A histidine in a loop of the target, a DUF4352 domain-containing protein from Bacillaceae, lies against the CDR3 of a 126-residue nanobody. Every structure here is computed, and every statement about binding is inferred from those models rather than measured.

Target sequence: MKKALLFVMTAFILSGCMNSKEEFSEEQLRQKAESSNVHAESNDQKGIYTNNPQAPDTRSLRKIGQEYRDEDGKVILKAISDYHETHMIGPIELTISNVKVMDYTPAHHLIDFFHDFTHNETNFTYVKFHITLNNTSEERVNFAPISVLETNEGEIKDFEDDFYLQNLHGTLSANGRKSGELAYILDKTGPDKLTEITITTSDVFDENNESIQKGSKIEIAF

Starting nanobody: QVQLVESGGGSVQAGGSLRLSCAASGNLFPFGLVGWFRQAPGKEREGVAALDPPGGEPYYADSVKGRFTVSLDNAKNTVYLQMNSLKPEDTALYYCAALKRLFHPDTGDDELKVYWGQGTQVTVSA

In silico complex, binder last:
């Protein structure tokens, strides 16, 4: 039973189904998972907004106190930063913009999801960032735009605390571009006490996982 | 420490139905893809059905299209395989699998890790 972790099964796909050339294997499933989770990278035929199943669409929230509600719950805009800057980190162009702080009351179907992120899963504060990444090199790189986040109150989050899950960290193809949003719950920093967020990027890593550029610290004022 | 536990296997006659369940420890949203594989005696494990990610379009092997349906219940952290019009050739050990991306910002390592359940037996008699 426990020896079923075989990655070798792909070698015999052709013998598995005489009637179909579209039978899938573990390796084809891995390849499909790779392409599906890099949805921000790709089709630059239009500026695609990535719909977020874990939170309402916040794009209409432009003035403090505005509310929006949909099937994922209710958000209230509590703070906003006019931060809009592009940073060069070796071959990476990183643009951070549309920084907003929300009070969020998730819909009931999301409570179990948020249990993994906070003890206040029925109502919490979170900060959202719009991120654009452009790899200006001919080489594939690995990069995390927010490896560590720290507030002026000493609250620390790491890259795993992002709950939007839009696959903005990790591999960025040669000459590739990603855009989307990152979101972090603030359990210890109220919006009325939030004056600054410091983010630390990862290093930029080449395809051999060697650091080719040290990451940066970026300070965002509110 | 993702754990996947299958249930719902058993013996049925040809033409019958079964529903398999795969309960996960933790939320299935962080996984990139969740699916079902099967292995008949003496054969290689093969893919049956998958979802990618929650809310995405399901995928099916041609041999099961129209007979099997994969679905996800987020509230129960459970993925299902509804198997209708079962045939003797569907007899196999059925495994749930989940694929999760593990990126490590301190080293730059970016891997896609597969988690497997222990399997549940399905036996279809003629």
């Amino acid at each position: 039973m426990k020896k079923a972790l075989l990655f070798v099964m792909t070698a015999f796909i052709l013998s598995g189904c005489m009637n179909s050339k579209e039978e899938f294997s573990e390796e084809q499933l891995r390849q499909k998972a790779e392409s599906s989770n890099v949805h921000a990278e790709s089709n630059d035929q239009k500026g695609i907004y990535t719909n977020n199943p874990q939170a309402p669409d916040t794009r209409s929230l432009r003035k403090i106190g505005q509310e929006y509600r949909d099937e994922d719950g209710k958000v209230i805009l509590k703070a906003i930063s006019d931060y809009h800057e592009t940073h060069m980190i070796g071959p990476i162009e990183l643009t951070i913009s549309n920084v907003k702080v929300m009070d969020y009351t998730p819909a009931h179907h999301l409570i179990d999801f948020f249990h993994d992120f906070t003890h206040n899963e029925t109502n919490f504060t979170y900060v959202k960032f719009h991120i654009t990444l452009n790899n200006t090199s001919e080489e594939r790189v690995n990069f995390a735009p927010i490896s560590v986040l720290e507030t002026n109150e000493g609250e620390i989050k790491d890259f795993e605390d992002d709950f939007y899950l839009q696959n903005l960290h990790g591999t960025l193809s040669a000459n590739g571009r990603k855009s989307g949003e990152l979101a972090y719950i603030l359990d210890k920093t109220g919006p009325d006490k939030l004056t600054e967020i410091t983010i630390t990027t990862s290093d930029v890593f080449d395809e051999n996982n060697e650091s080719i550029q040290k990451g940066s610290k970026i300070e965002i004022a509110f | 420490q993702v754990q996947l536990v299958e249930s719902g296997g058993g013996s049925v006659q040809a033409g019958g139905s079964l529903r398999l369940s795969c309960a996960a420890s933790g939320n299935l949203f962080p996984f990139g893809l969740v699916g079902w594989f099967r292995q008949a005696p003496g054969k290689e494990r093969e893919g049956v059905a998958a979802l990618d990610p929650p809310g995405g379009e399901p995928y099916y092997a041609d041999s099961v299209k129209g007979r099997f349906t994969v679905s996800l219940d987020n509230a129960k952290n459970t993925v299902y395989l509804q198997m209708n019009s079962l045939k003797p050739e569907d007899t196999a050990l059925y495994y749930c699998a989940a694929l999760k991306r593990l990126f490590h910002p301190d080293t730059g390592d970016d891997e896609l890790k597969v988690y497997w359940g222990q399997g549940t037996q399905v036996t279809v008699s003629a």

Numbering is sequential along each chain, not by an antibody scheme. That histidine, target His169, joins Asn142, Phe143, Ala144 and Gly170 around binder Phe103. Elsewhere, binder Leu33, Phe37, Leu99, Leu112 and Trp116 cover a target helix bearing Glu26, Leu29, Arg30, Ala33 and Glu34. Each round mutates the nanobody and is judged against the incumbent, the best design so far.

Engineered into the starting design, Phe103→Asp is predicted to loosen binding. The variant cannot be placed reliably on the target. A small carboxylate probably cannot cover the surface the ring occupied, and is costly to remove from water.

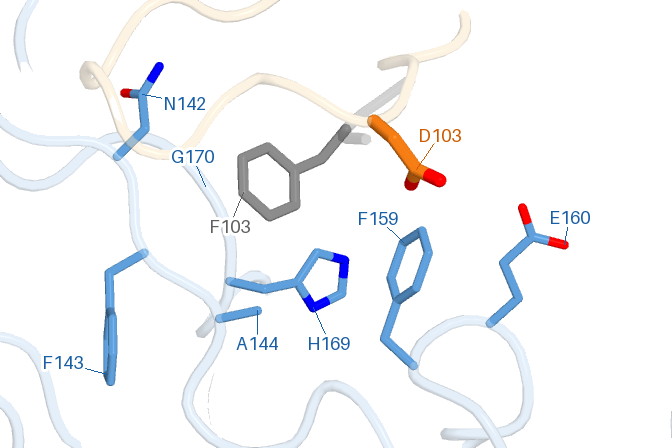
Phe103→Asp near target Phe143, Ala144 and His169, with the old side chain gray, the new one orange and target residues blue. Each close-up shows one of several predicted models, with close polar atoms joined by dashes; the text follows the consensus of the predictions, so the two can differ.

For the Phe103→Leu/Thr107→Ile variant, the computed affinity declines. Leucine keeps position 103 hydrophobic but gives up the flat ring, while isoleucine replaces a CDR3 threonine that only grazed target Phe205 and Asn209. The complex is too uncertain to blame either mutation.

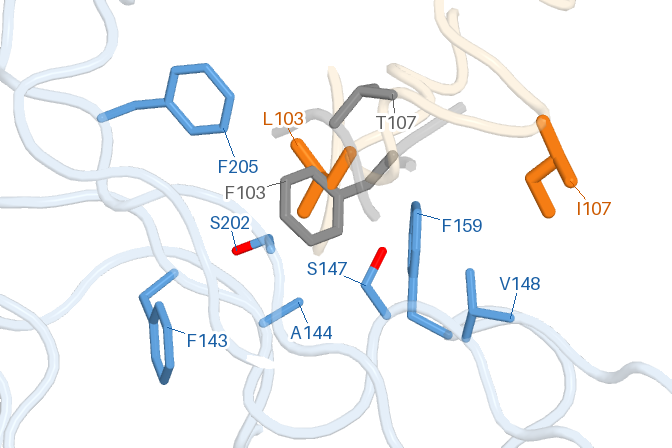
Phe103→Leu/Thr107→Ile near target Phe143, Phe159 and Phe205.

After Phe103→Met/Asp106→Asn, the binder is expected to bind more loosely. Methionine offers a flexible chain in place of the ring, and asparagine removes a CDR3 charge at the fringe of target Phe205. No dependable arrangement emerges, so their new contacts are unknown.

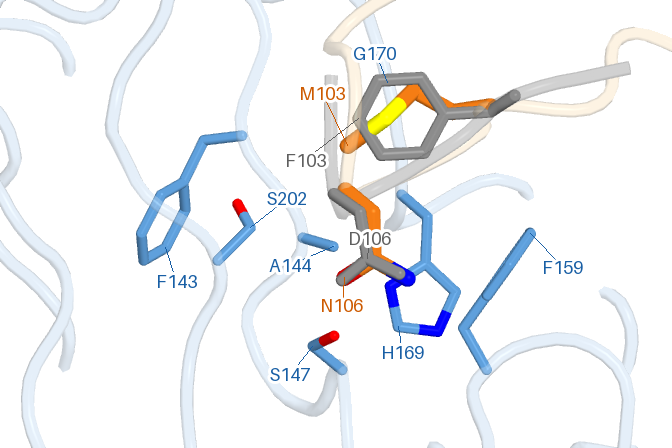
Phe103→Met/Asp106→Asn near target Ala144, Phe159 and His169.

With Phe103→Pro/Gly108→Ser, predicted binding goes down, and the binding mode is unresolved. Gly108 had hydrogen-bonded to target Asn142 through its backbone. Both mutations restrict the CDR3 backbone, which may disturb that bond in addition to removing the ring's packing.

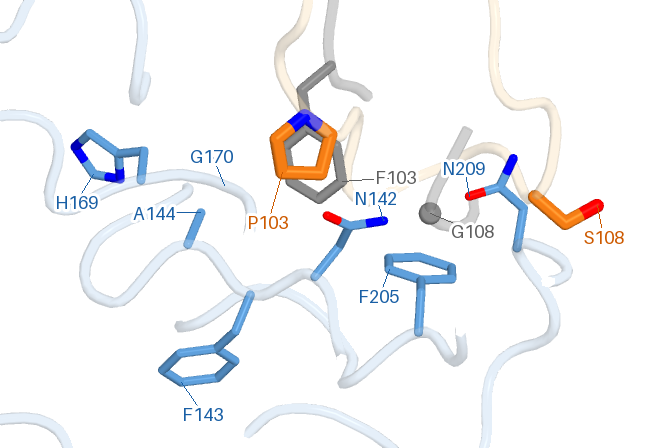
Phe103→Pro/Gly108→Ser near target Asn142, His169 and Asn209.

Phe103→Tyr/Thr107→Val is a modelled loss for binding. The changes are modest, adding a hydroxyl to the ring and replacing another with a methyl, yet the nanobody finds no convincing position. The old contacts do not explain why, and the starting design remains the incumbent.

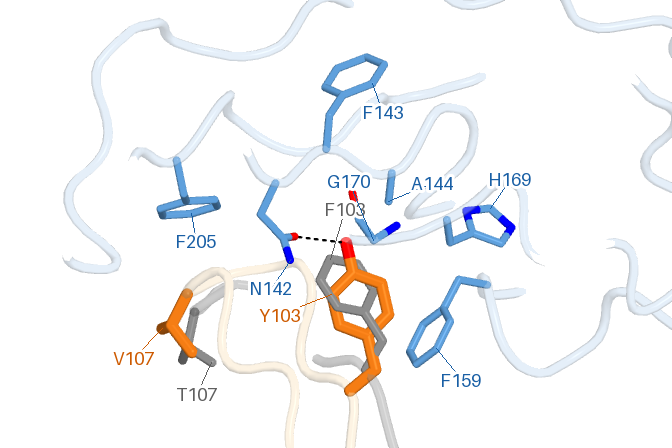
Phe103→Tyr/Thr107→Val near target Phe143, His169 and Phe205.

Grafting Pro54→Leu onto the incumbent improves its predicted grip. The CDR2 proline made no consistent contact, whereas leucine reaches target Pro53 and Leu165, two nonpolar loop residues suited to an aliphatic partner. The nanobody shifts, bringing its Phe29 onto target Pro53 and breaking a salt bridge between its Arg101 and target Glu34. The added packing appears to outweigh that loss, and Leu54 is carried forward.

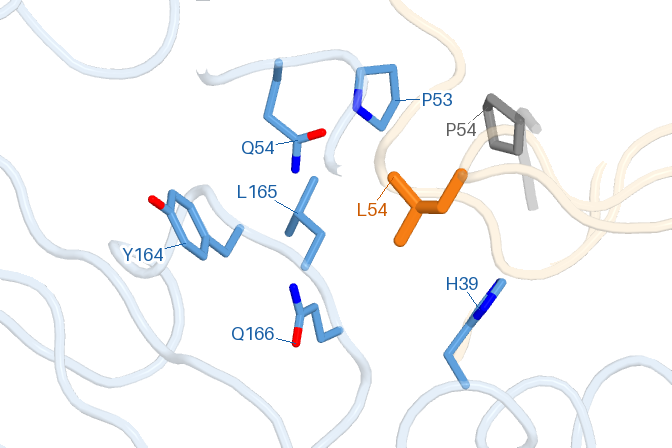
Pro54→Leu near target Pro53 and Leu165, with the old binder laid onto the new pose.

Introducing Gly32→Leu/Pro105→Arg loosens predicted binding sharply. Gly32 in CDR1 lay lightly against target Ser36, and Pro105 in CDR3 rested on target Phe159. Leucine may crowd the first site, and arginine may disrupt the shape and nonpolar fit of the second, but the model is too uncertain to tell.

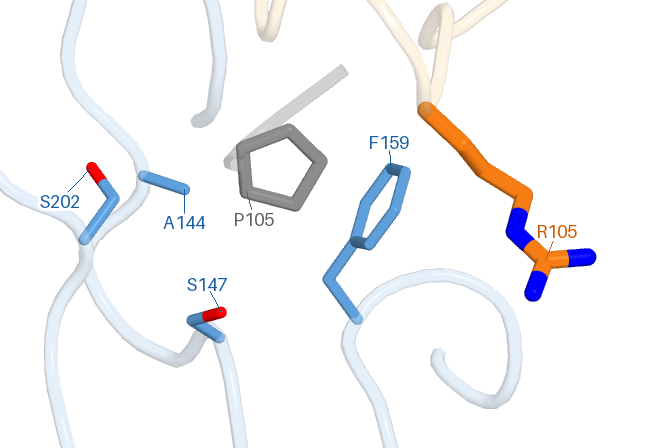
Pro105→Arg near target Ala144 and Phe159, with the variant laid onto the earlier pose.

For Gly108→Phe, the computed affinity declines steeply, and no trustworthy complex forms. This single mutation places a large ring where the binder backbone approaches target Asn142. The loop probably needs either the clearance or the conformational freedom of glycine.

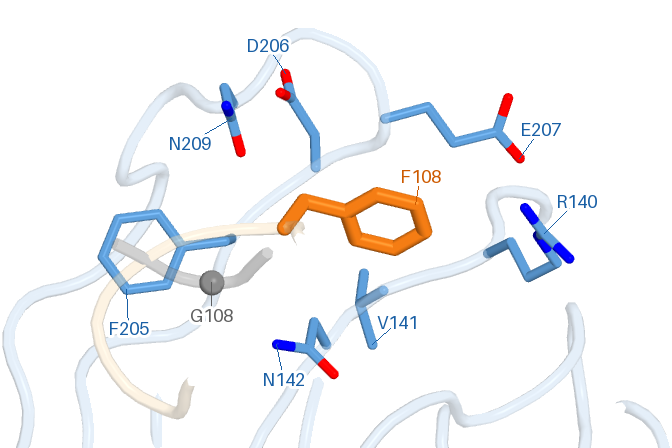
Gly108→Phe near target Asn142, Phe205 and Asn209.

After Asp109→Arg/Leu112→Tyr, both in CDR3, the binder is expected to bind more tightly. Leu112 packed against target Arg30 and Glu34, with a backbone hydrogen bond to Arg30. Tyrosine covers both residues plus Ala33 and hydrogen-bonds to the Glu34 backbone instead, a plausible fit for a helix face with both polar and nonpolar parts. Arg109 only brushes target Asn209, to which the aspartate had hydrogen-bonded, and binder Arg101 now lies near the like-charged target Lys178. The contacts point toward tyrosine, but neither mutation is isolated, and both are kept.

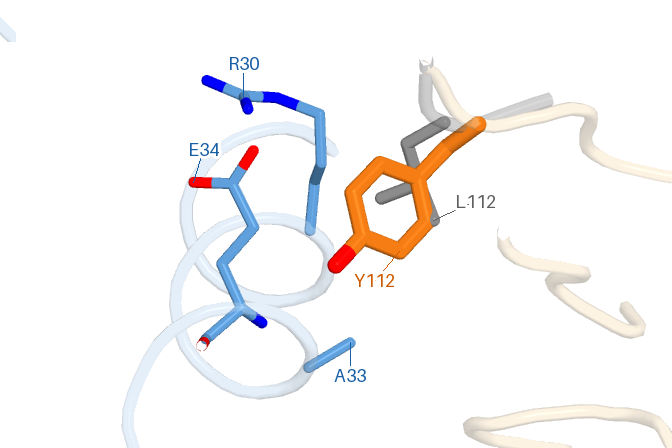
Leu112→Tyr near target Arg30, Ala33 and Glu34.

With Leu33→Ile/Phe103→Arg, predicted binding goes down markedly. Leu33 in CDR1 sat on target Leu29, and isoleucine branches closer to the backbone, which may alter that fit. Arginine replaces a ring that by now also touches target Phe159, and adds a positive charge near binder Arg101. The variant has no reliable placement from which to separate these effects.

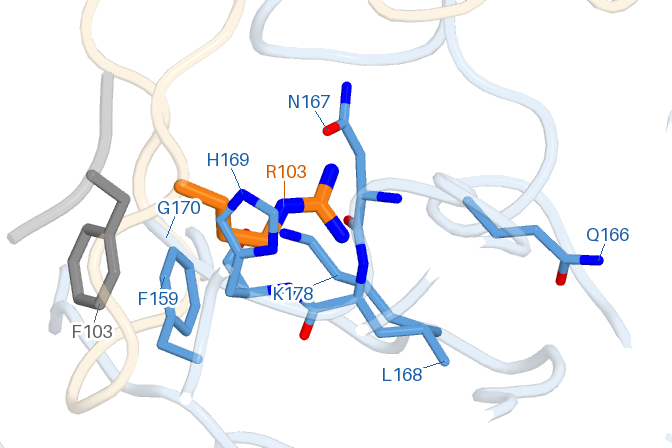
Phe103→Arg near target Phe159, His169 and Lys178, with the variant laid onto the earlier pose.

Arg101→Lys/Asp106→Glu is binding-neutral in the model. Lysine gains hydrogen bonds to target Asn167 and the His169 backbone but, like the arginine, sits near target Lys178. Glu106 remains peripheral to target Phe205. The new bonds may be offset by the cost of burying a charge, and the incumbent stands.

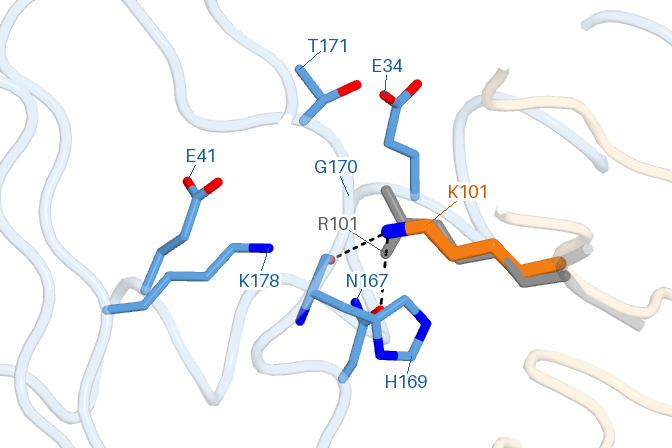
Arg101→Lys near target Asn167, His169 and Lys178.

Grafting Asp52→Glu/Val114→Trp onto the incumbent strengthens its predicted grip. In CDR2, Asp52 had no stable partner, while the longer glutamate hydrogen-bonds to target Ser36. In CDR3, Val114 only skimmed target Glu26, while the broad indole lies across Glu26 and Leu29. The nanobody shifts, gaining a salt bridge from framework Arg45 to target Glu26 and losing the contact of Leu54 with target Leu165. Greater reach at either position could account for the gain, and both mutations are carried forward.

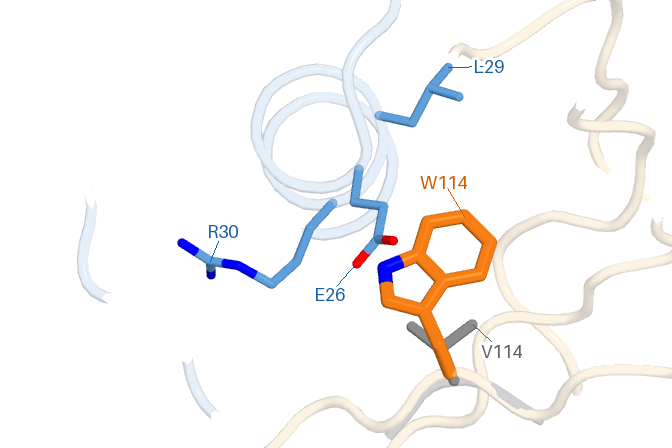
Val114→Trp near target Glu26, Leu29 and Arg30, with the old binder laid onto the new pose.

Engineered into the incumbent by itself, Phe103→Arg is predicted to loosen binding greatly. The ring had packed against target Asn142, Phe143, Ala144, Phe159, His169 and Gly170, and without it the complex is poorly defined. Besides that lost packing, a second arginine beside binder Arg101 may put too much positive charge near target Lys178.

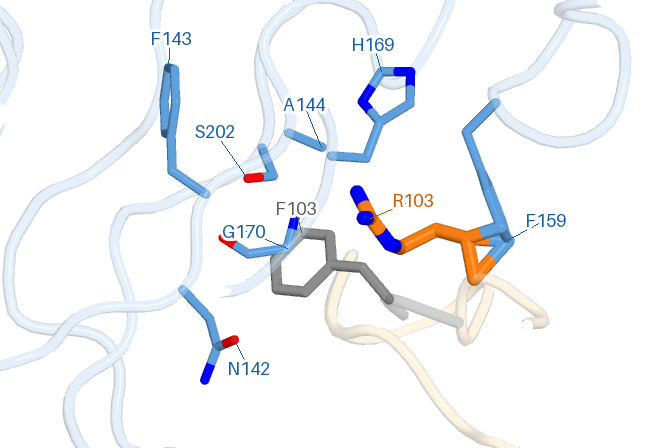
Phe103→Arg near target Phe143, Phe159 and His169.

For the Pro30→Arg/Gly108→Gln variant, the computed affinity declines. Pro30 in CDR1 packed on target Leu165, which arginine hardly touches. Gln108 lies against target Asn142, Phe143, Ser202 and Phe205 but lacks the glycine's backbone hydrogen bond. The nanobody shifts and its Phe103 leaves Asn142 and Phe143, suggesting that the new side chain displaces existing contacts, although either mutation could be responsible.

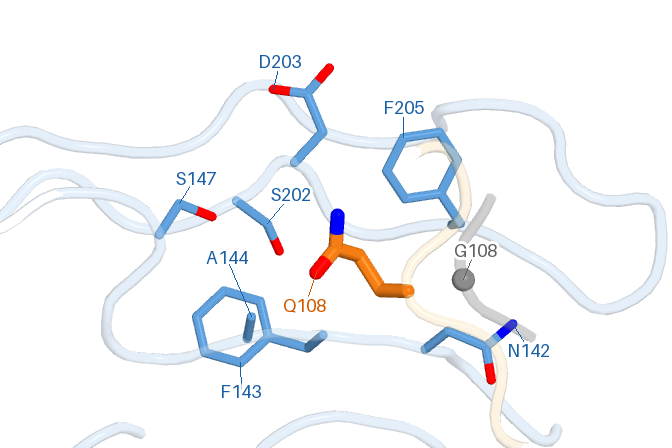
Gly108→Gln near target Asn142, Phe143 and Phe205.

After Arg101→Leu/Phe103→Arg, the binder is expected to bind far more tightly. Leu101 no longer carries a charge near target Lys178 and packs on target Ala33. Arg103 retains the ring's contacts with target Phe159, His169 and Gly170, gives up those with Asn142 to Ala144, and hydrogen-bonds to Asn167 and the His169 backbone. With a shift of the nanobody, its Phe29 gains target Gln54 and Leu110, and its Leu54 forms a backbone hydrogen bond to target His39.

Because Arg103 alone fared much worse in the same incumbent, its effect depends on the change at 101. Arg103 itself lies near Lys178, so a reasonable inference is that this region accommodates one positive binder side chain but not two. Leu101 is not tested alone, leaving its separate contribution unknown. Both mutations are kept.

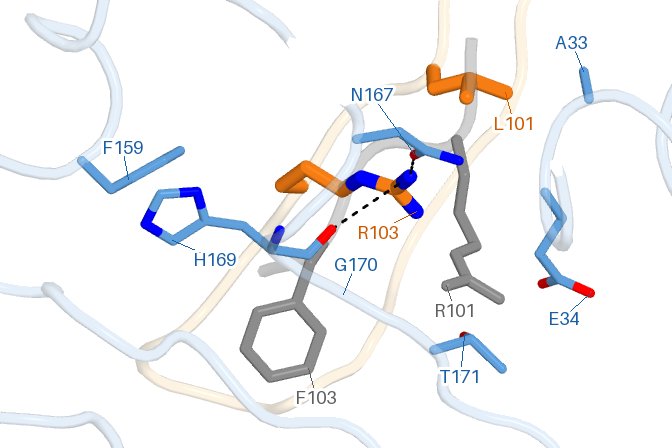
Arg101→Leu/Phe103→Arg near target Ala33, Asn167 and His169.

This design is the best overall, with a confidently modelled interface and predicted binding far above that of the start. It carries Asp52→Glu/Pro54→Leu/Arg101→Leu/Phe103→Arg/Asp109→Arg/Leu112→Tyr/Val114→Trp.

Final nanobody: QVQLVESGGGSVQAGGSLRLSCAASGNLFPFGLVGWFRQAPGKEREGVAALEPLGGEPYYADSVKGRFTVSLDNAKNTVYLQMNSLKPEDTALYYCAALKLLRHPDTGRDEYKWYWGQGTQVTVSA

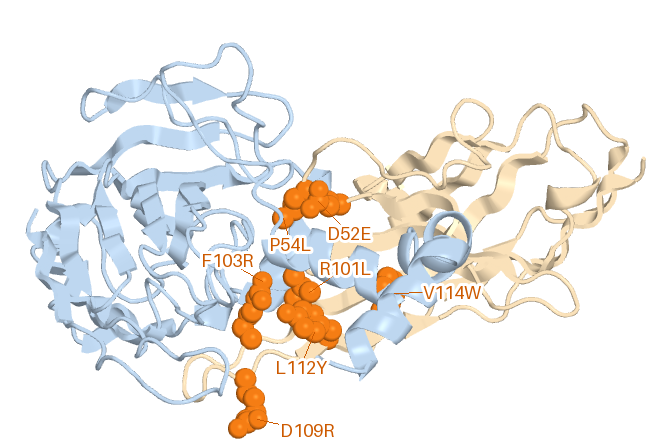
The final complex, with the target pale blue, the binder pale orange and side chains that differ from the start as orange spheres.

Against this target, the predictions favor broad coverage of the helix from Glu26 to Glu34, with large aromatics at binder positions 112 and 114 and leucine at 101, alongside the original Leu33, Phe37, Leu99 and Trp116. In CDR2 they favor an aliphatic residue at 54 for target Pro53 and Leu165, and a glutamate at 52 long enough to reach target Ser36. At the His169 loop, they favor a long hydrogen-bond donor, Arg103, when position 101 is leucine. While Arg101 remains, phenylalanine is the best residue tried at 103. Of the retained mutations, only Leu54 is supported by a single-mutation gain.

The predictions also favor keeping glycine at 108 beside target Asn142 and, on evidence from paired mutations only, Pro30, Gly32 and Pro105. They argue against bulk at 108, aspartate at 103, and arginines at both 101 and 103 near target Lys178.